Nanobody replacements against an Actinomycetes isomerase-domain protein

The target was a mycothiol-dependent maleylpyruvate isomerase metal-binding domain-containing protein from an Actinomycetes bacterium, and the sequence used may represent one domain of it. The site was a mostly helical surface formed by two stretches that lie far apart in the sequence.

Target sequence: MEAGPRAWIAALRNSHERLAALVAQMSPAQLTNPSYASEWTTAQVLSHLGSGAELAEFSIAAALVPSGTVDREAFPAVWESWNARSPEQRAADCLTTNEARLDRLEQLSDAELAKCGWISSAPSSTRADC

Starting nanobody (VHH, 125 residues): QVQLQESGGGLVQAGGSLRLSCAASGRTDSIYQMGWFRQAPGKEREFVATIRFAGDRTYYTDSVKGRFTISRDNAKNTVYLQMNSLKPDDTAVYYCAALDDSDYIALFESLYDYWGQGTQVTVSS

Predicted complex (target, then binder):
């Protein structure tokens, strides 16, 4: 009934492959066109996805080290860095960062995934998933 | 300070095959990704394929998936594009390109630092 973490990771991989295929067909002009949400260009959506993947890696790294913590005061610098990139660079970095996150998740053991709080629903699991 | 030289282009009948080569020379120790673009007459240059040397990861535009294969010979600083089941629509000048000291999924020509002079591929019906 409930999809396990391996099934969820596989679904993320499939979504990543579809995103990569779409980006590979886009012209530079298409990156600056309004997205479905009209308030965001395609490049801005890619920056949002990519920065999210980069910030998620902080959480994975912290979860795998005893007493590891996430320094959320570093987050604004990550966002500033992404906001400074060209549309083409945002697309490239989004795909690269998301693939690295997936590689990391796919290499984790079941025990390591449990440390990330996947199905545990611990009281401090506001970002329970890796 | 990096030079790219394509070879292997030519005239081939539809359904045929060609293998393009791109040899990198000069200061190649900072090159970790190389790719292929093509420009058909009257059209903009478009992405075809790229290979990231770490893990030999490859990326293709949809129109060539299953027909083209990008690969490399690490010892020779050379990448190849094996083109099978060629169609007249594949007719174009094919350009080799390389990233300098970067390793990200680069699918747009503006991201590449070095370019070859191009090799003509013509596919007749």
């Amino acid at each position: 009934m409930e999809a396990g973490p391996r099934a969820w990771i596989a679904a993320l991989r499939n979504s990543h492959e579809r995103l990569a295929a779409l980006v590979a067909q886009m012209s530079p002009a298409q990156l600056t066109n309004p997205s479905y949400a009209s308030e965001w260009t395609t490049a801005q959506v890619l920056s949002h996805l990519g920065s999210g993947a980069e910030l998620a890696e902080f959480s994975i790294a912290a979860a795998l080290v005893p007493s590891g913590t996430v320094d959320r005061e570093a987050f604004p610098a990550v966002w500033e860095s992404w906001n400074a990139r060209s549309p083409e660079q945002r697309a490239a970095d989004c795909l690269t960062t998301n693939e690295a996150r997936l590689d990391r998740l796919e290499q984790l053991s079941d025990a390591e995934l449990a440390k990330c709080g996947w199905i545990s629903s611990a009281p401090s699991s506001t970002r329970a998933d890796c | 300070q990096v030079q790219l030289q394509e070879s292997g282009g030519g005239l081939v009948q539809a359904g045929g095959s060609l293998r393009l080569s791109c040899a990198a020379s000069g200061r190649t120790d900072s090159i970790y990704q190389m790719g292929w673009f093509r420009q058909a007459p009257g059209k903009e240059r478009e992405f075809v394929a790229t290979i990231r040397f770490a893990g030999d990861r490859t990326y293709y535009t949809d129109s060539v998936k299953g027909r083209f294969t990008i690969s490399r010979d690490n010892a020779k600083n050379t990448v190849y594009l094996q083109m099978n089941s060629l169609k007249p629509d594949d007719t174009a000048v094919y350009y080799c390109a390389a990233l300098d000291d970067s390793d990200y999924i680069a699918l747009f020509e503006s991201l590449y630092d070095y370019w070859g002079q191009g090799t003509q591929v013509t596919v007749s019906s």

All structures and binding outcomes described here were predicted by computation, and none came from an experiment. Residues are numbered sequentially along each chain, not by an antibody scheme. Each round made replacements in the binder and compared the variant with the reference, the best design up to that point.

Round 1 made the replacement F108→Y in the binder's CDR3 loop, where the phenylalanine lay against target V23, P28, L31 and E88. The variant scored below the reference and was dropped. Tyrosine kept those contacts, reached target M26 and S27, and hydrogen-bonded to the backbone of V23 and M26, while binder L111 lost contact with target Q89. The new bonds may not have repaid the cost of burying a hydroxyl, although the contacts did not clearly explain the decline.

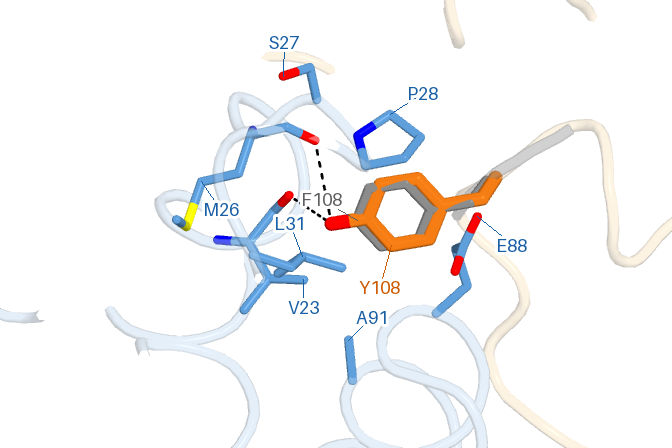
F108→Y beside target V23, M26, P28 and E88, with the old side chain in gray, the new one in orange and target residues in blue. Dashes in these pictures mark polar contacts in a single prediction; only those that persist from model to model count as bonds in the text.

Round 2 tested Y59→L in CDR2, at a tyrosine that hydrogen-bonded to target E99. The variant scored about level with the reference, which was retained. Leucine rested on target A20 and A24 instead, while binder Y104 lost target T96 and binder L111 lost target Q89. The added nonpolar contact may have roughly balanced these losses.

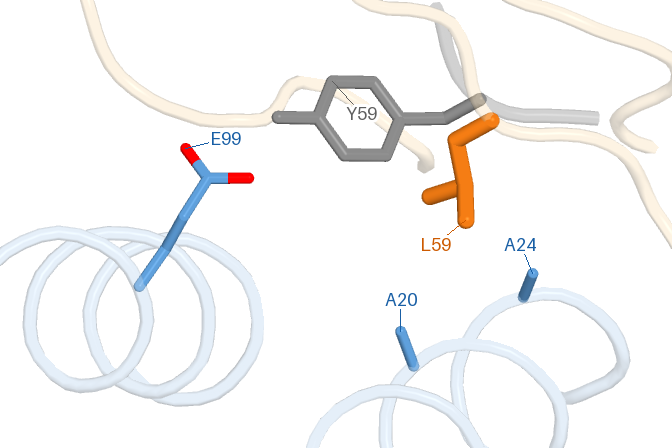
Y59→L with target A20, A24 and E99.

Round 3 combined I31→T and Q33→S in CDR1 with Y104→T and L107→V in CDR3. Neither CDR1 residue had a persistent target contact, whereas Y104 touched target Q89, A92 and T96, and L107 touched target V23, A24 and L95. This design was expected to be a weaker binder and was set aside. T104 only grazed T96, V107 no longer reached V23, and binder F108 lost target P28, although binder Y59 gained a hydrogen bond to target H16 and contact with A20. The smaller CDR3 side chains probably covered the site less well, but no replacement was isolated.

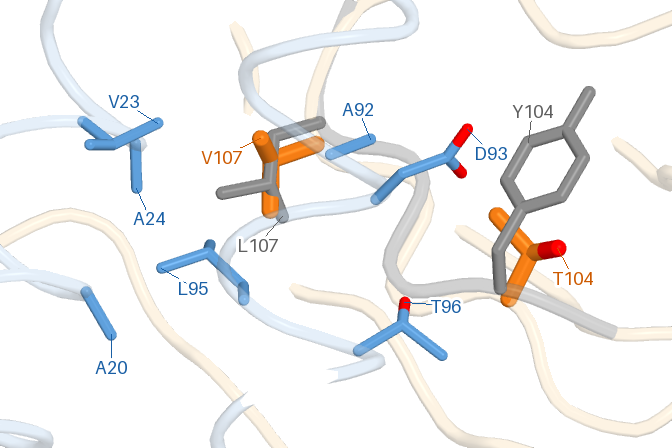
L107→V and Y104→T with target V23, A24, A92, L95 and T96.

Round 4 combined Y32→K in CDR1 with L99→N, Y104→T and F108→Y in CDR3. Binder Y32 and L99 made no lasting contact with the target; Y104 lay on target Q89, A92 and T96, and F108 on target V23, P28, L31 and E88. The variant scored above the starting design and became the reference, carrying all four replacements forward.

T104 now hydrogen-bonded to target D93, T96 and the backbone of A92. Y108 bonded to the backbone of target V23 and M26 and lay against P28, L31, E88 and A91. Binder Y59 also settled against target E99, while framework F47 left target A24. A short hydroxyl-bearing side chain plausibly suited the polar patch around D93. However, Y104→T and F108→Y had each appeared in a lower-scoring design, so the gain may have depended on their pairing or on indirect effects of K32 and N99.

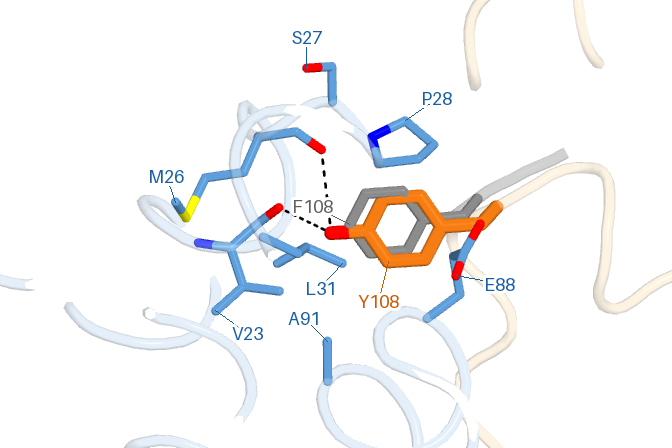
F108→Y with target V23, M26, P28, L31, E88 and A91.

Round 5 introduced R52→G in CDR2 and D103→N, I105→L and L111→V in CDR3. R52 formed a salt bridge with target E99, and binder D103 brushed target T96. I105 lay on target L95 and T96, with a backbone hydrogen bond to the latter, and L111 touched target E88 and Q89. The design scored far below the reference. No reliable bound arrangement was predicted, so new contacts could not be read, nor the loss assigned to one replacement.

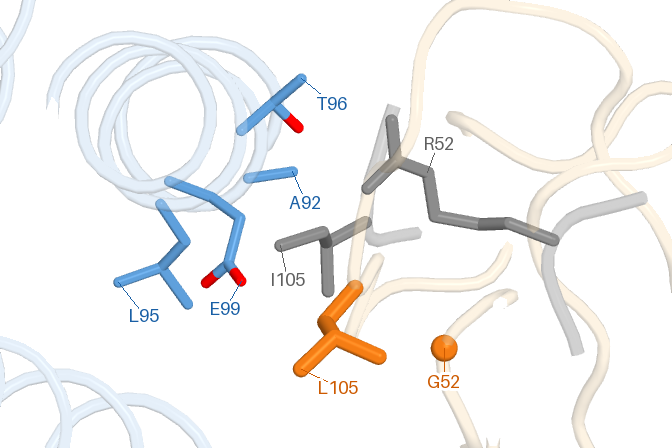
I105→L and R52→G with target A92, L95, T96 and E99.

In round 6 the replacements were R52→Y, Y59→H, I105→Y and Y108→A. R52 and Y59 both engaged target E99, I105 covered target L95 and T96, and Y108 occupied the patch around target P28 and L31. A much weaker binder was expected, and the reference stood. The variant could not be placed with confidence. Disturbing the partners of E99 while removing the ring at position 108 may have weakened both ends of the interface.

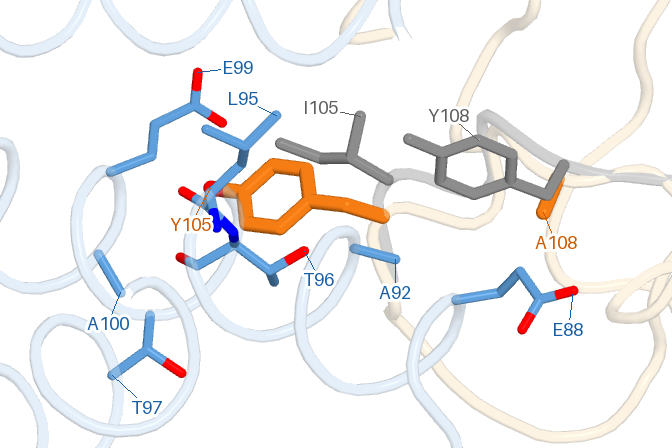
Y108→A and I105→Y, overlaid on the reference pose, with target E88, L95, T96 and E99.

Round 7 made Y59→L, T104→S, I105→T and S110→Y. Y59 bonded to target E99 and T104 to target A92, D93 and T96; I105 rested on target L95 and T96, and S110 skimmed target E88. The result scored far below the reference, and its binding geometry was uncertain. A polar threonine against L95, or a bulky ring beside E88, could have been unfavorable, but the effects were not separable.

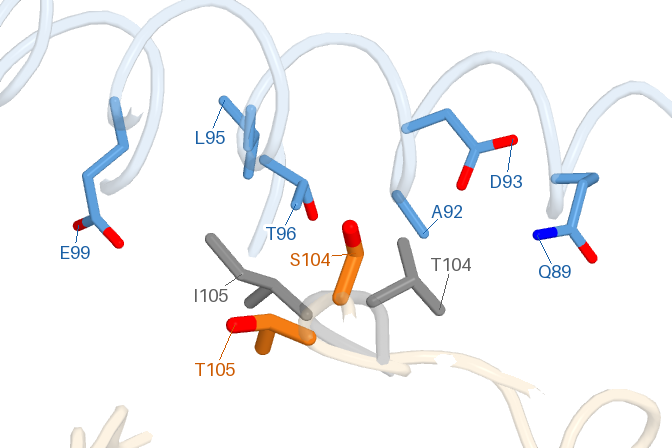
T104→S and I105→T, overlaid on the reference pose, with target A92, D93, L95 and T96.

Round 8 tested R52→L alone, at the arginine paired with target E99. The variant was expected to be a much weaker binder and gave no dependable model of the complex. Leucine has neither the charge nor the reach and hydrogen-bond donors of arginine, any of which may have mattered beside this acidic part of the target. Losing R52 could therefore also have contributed in rounds 5 and 6.

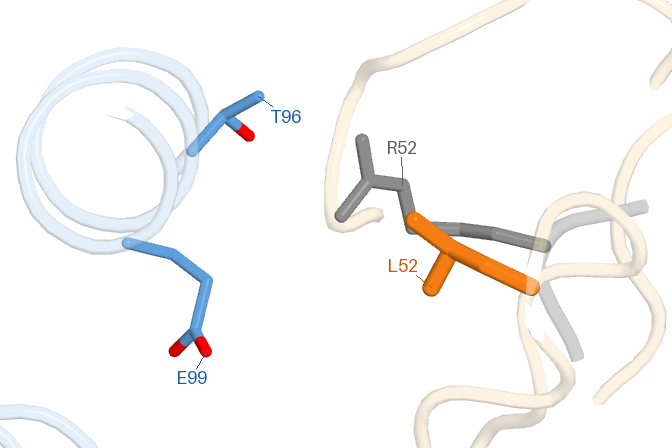
R52→L with target T96 and E99.

Round 9 altered CDR3 through D101→G, T104→A, L107→F and Y108→F. D101 had no persistent target contact, T104 bonded to target A92, D93 and T96, L107 touched target A24, and Y108 bonded to the backbone of target V23 and M26. Predicted binding was essentially unchanged, and the replacements were not kept. The hydrogen bonds from positions 104 and 108 disappeared, but A104 touched A92 and F108 stayed on the patch around target P28. F107 spread across target A20, V23, A24 and L95, and binder F47 regained A24. Broader hydrophobic contact apparently offset the lost polar interactions.

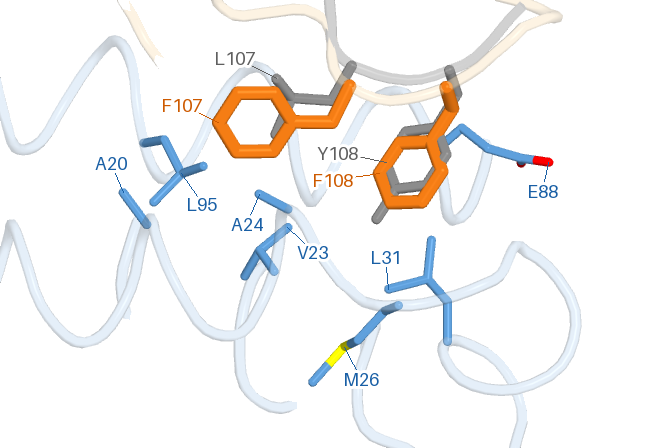
Y108→F and L107→F with target A20, V23, A24, L31, E88 and L95.

Round 10 brought together D103→G, T104→Y, Y108→V and L111→P. Binder D103 lightly touched target T96, T104 bonded around target D93, Y108 lay against target P28, L31, E88 and A91, and L111 met target E88 and Q89. This variant scored far below the reference, with no trustworthy placement on the target. Glycine and proline may have altered the shape of CDR3, and valine may have been too small to stand in for the ring.

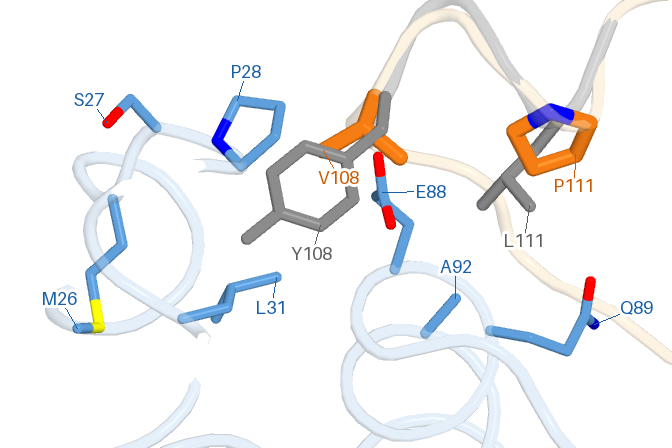
Y108→V and L111→P, overlaid on the reference pose, with target P28, L31, E88 and Q89.

Round 11 made the single replacement R52→H, again at the salt bridge to target E99. Much weaker binding was expected, and the complex could not be modelled reliably. Histidine is polar but shorter than arginine and mostly uncharged at neutral pH. Together with round 8, this suggested that the position needed length, positive charge or both.

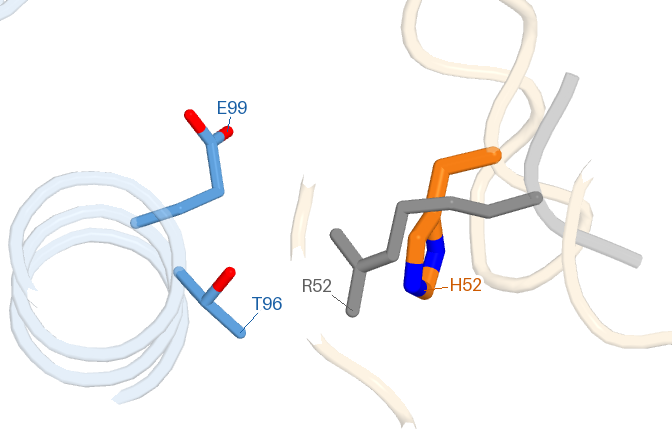
R52→H with target T96 and E99.

Round 12 applied Y59→L to the reference from round 4, in which the tyrosine lay against target E99 and hydrogen-bonded to it. The variant scored above the reference and took its place. Leucine contacted target A20 and A24, and binder L107 gained target A92. Hydrogen bonds were lost from framework D62 to target Q25, from binder T104 to the target A92 backbone, and from binder Y108 to the target V23 backbone. The small nonpolar alanines probably offered leucine a compatible surface. The same replacement had been neutral in round 2, so its value appeared to depend on the round 4 changes.

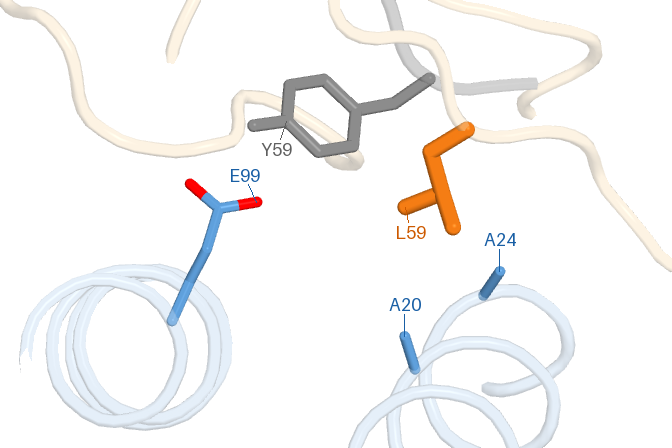
Y59→L beside target A20, A24 and E99.

Round 13 tested Q33→S, at a CDR1 glutamine with no sustained target contact. The design was expected to be a stronger binder and became the reference. Serine made no sustained contact either, but binder S102 gained a hydrogen bond to target Q89, and binder T104 recovered its bond to the target A92 backbone. Binder R52 exchanged its salt bridge with target E99 for contact with T96, indicating that this bridge was dispensable here. The smaller residue may have let neighboring loops settle differently.

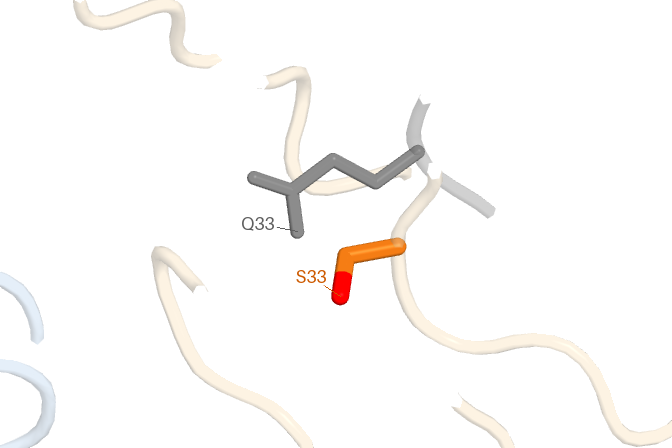
Q33→S, with no target residue near enough to be drawn.

Round 14 combined L59→Y, D103→Y, Y108→F and L111→F. L59 lay on target A20 and A24, binder D103 grazed target T96, Y108 bonded to the target M26 backbone while covering the P28 patch, and L111 touched target E88 and Q89. The variant scored far below the reference, and its bound position remained unresolved. Reversing round 12 and adding rings to CDR3 may both have contributed. Phenylalanine at 108 had been tolerated earlier, making it a less likely sole cause.

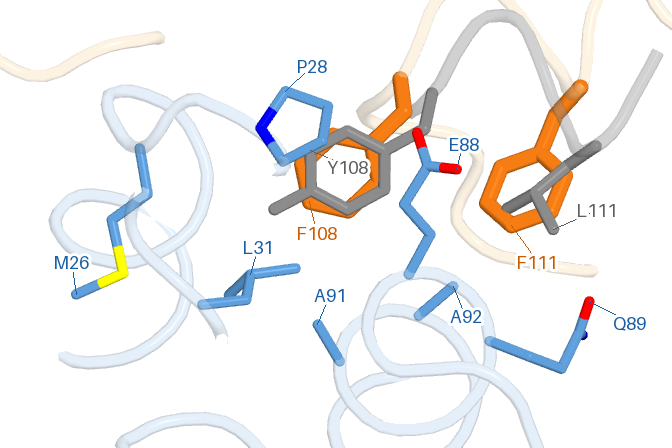
Y108→F and L111→F with target M26, P28, L31, E88 and Q89.

Round 15 made I105→Y, where isoleucine contacted target L95 and T96 and formed a backbone hydrogen bond to T96. The variant scored on a par with the reference and was not adopted. Tyrosine preserved these interactions and reached target E99, adding a hydrogen bond. Binder R52 moved from T96 back to its salt bridge with E99, and binder Y108 gained target S27. The position evidently had room for a ring, but the added contacts brought no clear predicted benefit.

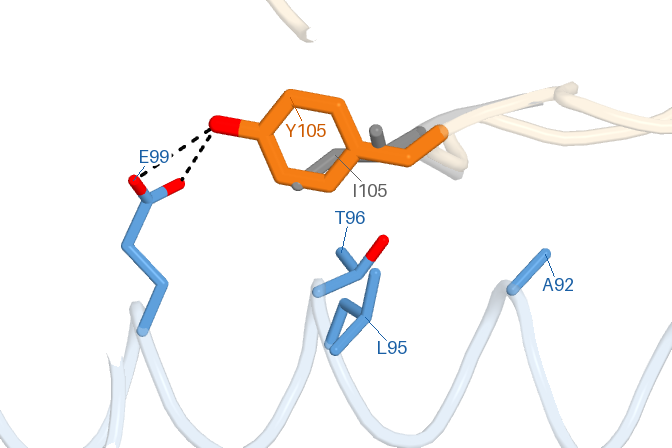
I105→Y with target A92, L95, T96 and E99.

Round 16 introduced R52→V, R57→Y, Y108→H and L111→I. R52 touched target T96, while R57, also in CDR2, formed salt bridges with target E99 and D103 and sat near the like-charged target R13. Y108 covered the target P28 patch, and L111 lay on target E88 and Q89. The design was expected to be a far weaker binder, and no credible complex emerged. Any relief of repulsion from R13 was presumably outweighed by the loss of the arginines, the CDR3 changes or both.

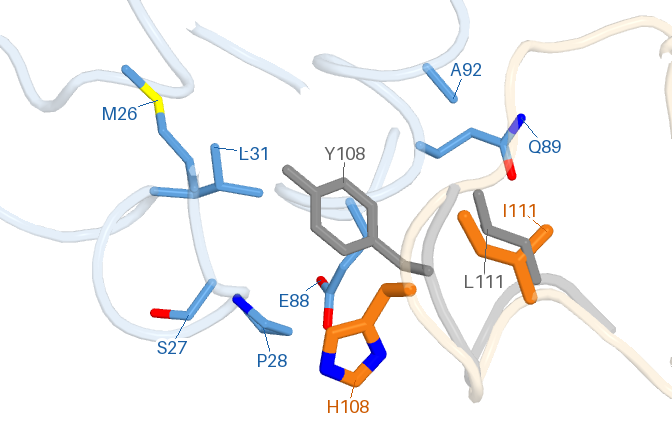
Y108→H and L111→I, overlaid on the reference pose, with target M26, P28, L31, E88 and Q89.

Round 17 tested Y108→V alone. The tyrosine bonded to the backbone of target M26 and lay against P28, L31, E88 and A91. The variant scored far below the reference and could not be positioned reliably. Because phenylalanine had served here without a hydroxyl, the likelier cause was the loss of the large ring, whose span a short, branched valine could not match.

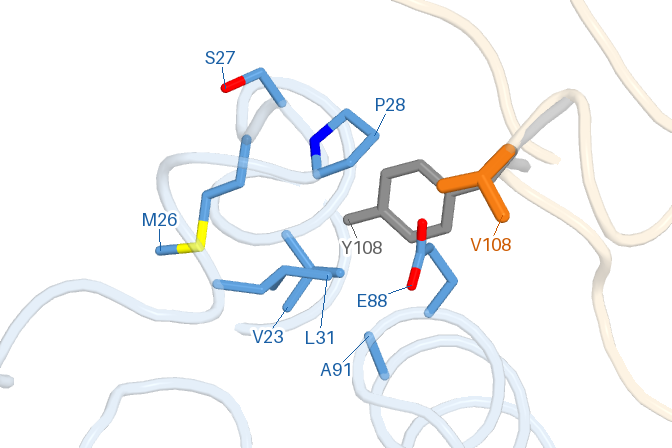
Y108→V, overlaid on the reference pose, with target M26, P28, L31, E88 and A91.

The best design overall was the reference established in round 13. It carried Y32→K, Q33→S, Y59→L, L99→N, Y104→T and F108→Y, scored far above the starting nanobody, and had a confidently predicted interface.

Final sequence: QVQLQESGGGLVQAGGSLRLSCAASGRTDSIKSMGWFRQAPGKEREFVATIRFAGDRTLYTDSVKGRFTISRDNAKNTVYLQMNSLKPDDTAVYYCAANDDSDTIALYESLYDYWGQGTQVTVSS

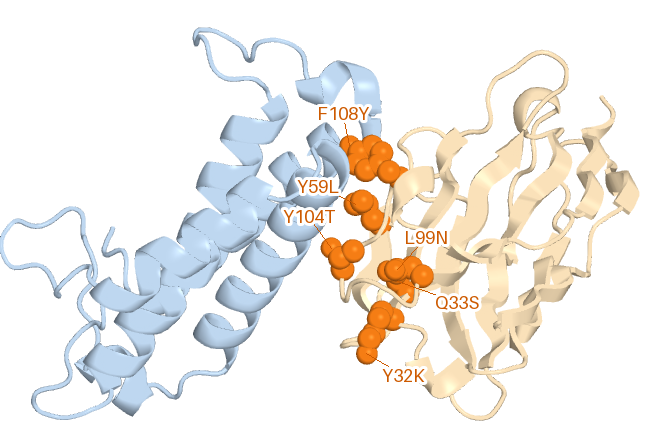
The whole final complex, with the target in pale blue, the binder in pale orange and the side chains that differ from the start as orange spheres.

The predictions favored a binder that gripped this site through CDR3 and CDR2. In CDR3, they favored a large aromatic residue at 108 against target P28, L31, E88 and A91, with tyrosine not consistently ahead of phenylalanine. Isoleucine or tyrosine at 105 covered target L95 and T96, supported by leucines at 107 and 111. Threonine at 104 suited the polar patch at target D93 and T96, although its benefit was never isolated. In CDR2, the best design placed leucine at 59 over target A20 and A24, and kept arginines at 52, near target T96, and at 57, facing target E99 and D103; R57 was replaced only in combination. Serine at 33 appeared to help indirectly.

The clearest changes to avoid were shorter, uncharged residues at binder position 52 and small residues at 108. The predictions did not reliably reward extra hydrogen bonds, and they favored leucine at 59 only after other positions had changed, so each preference is best judged in the design that will carry it.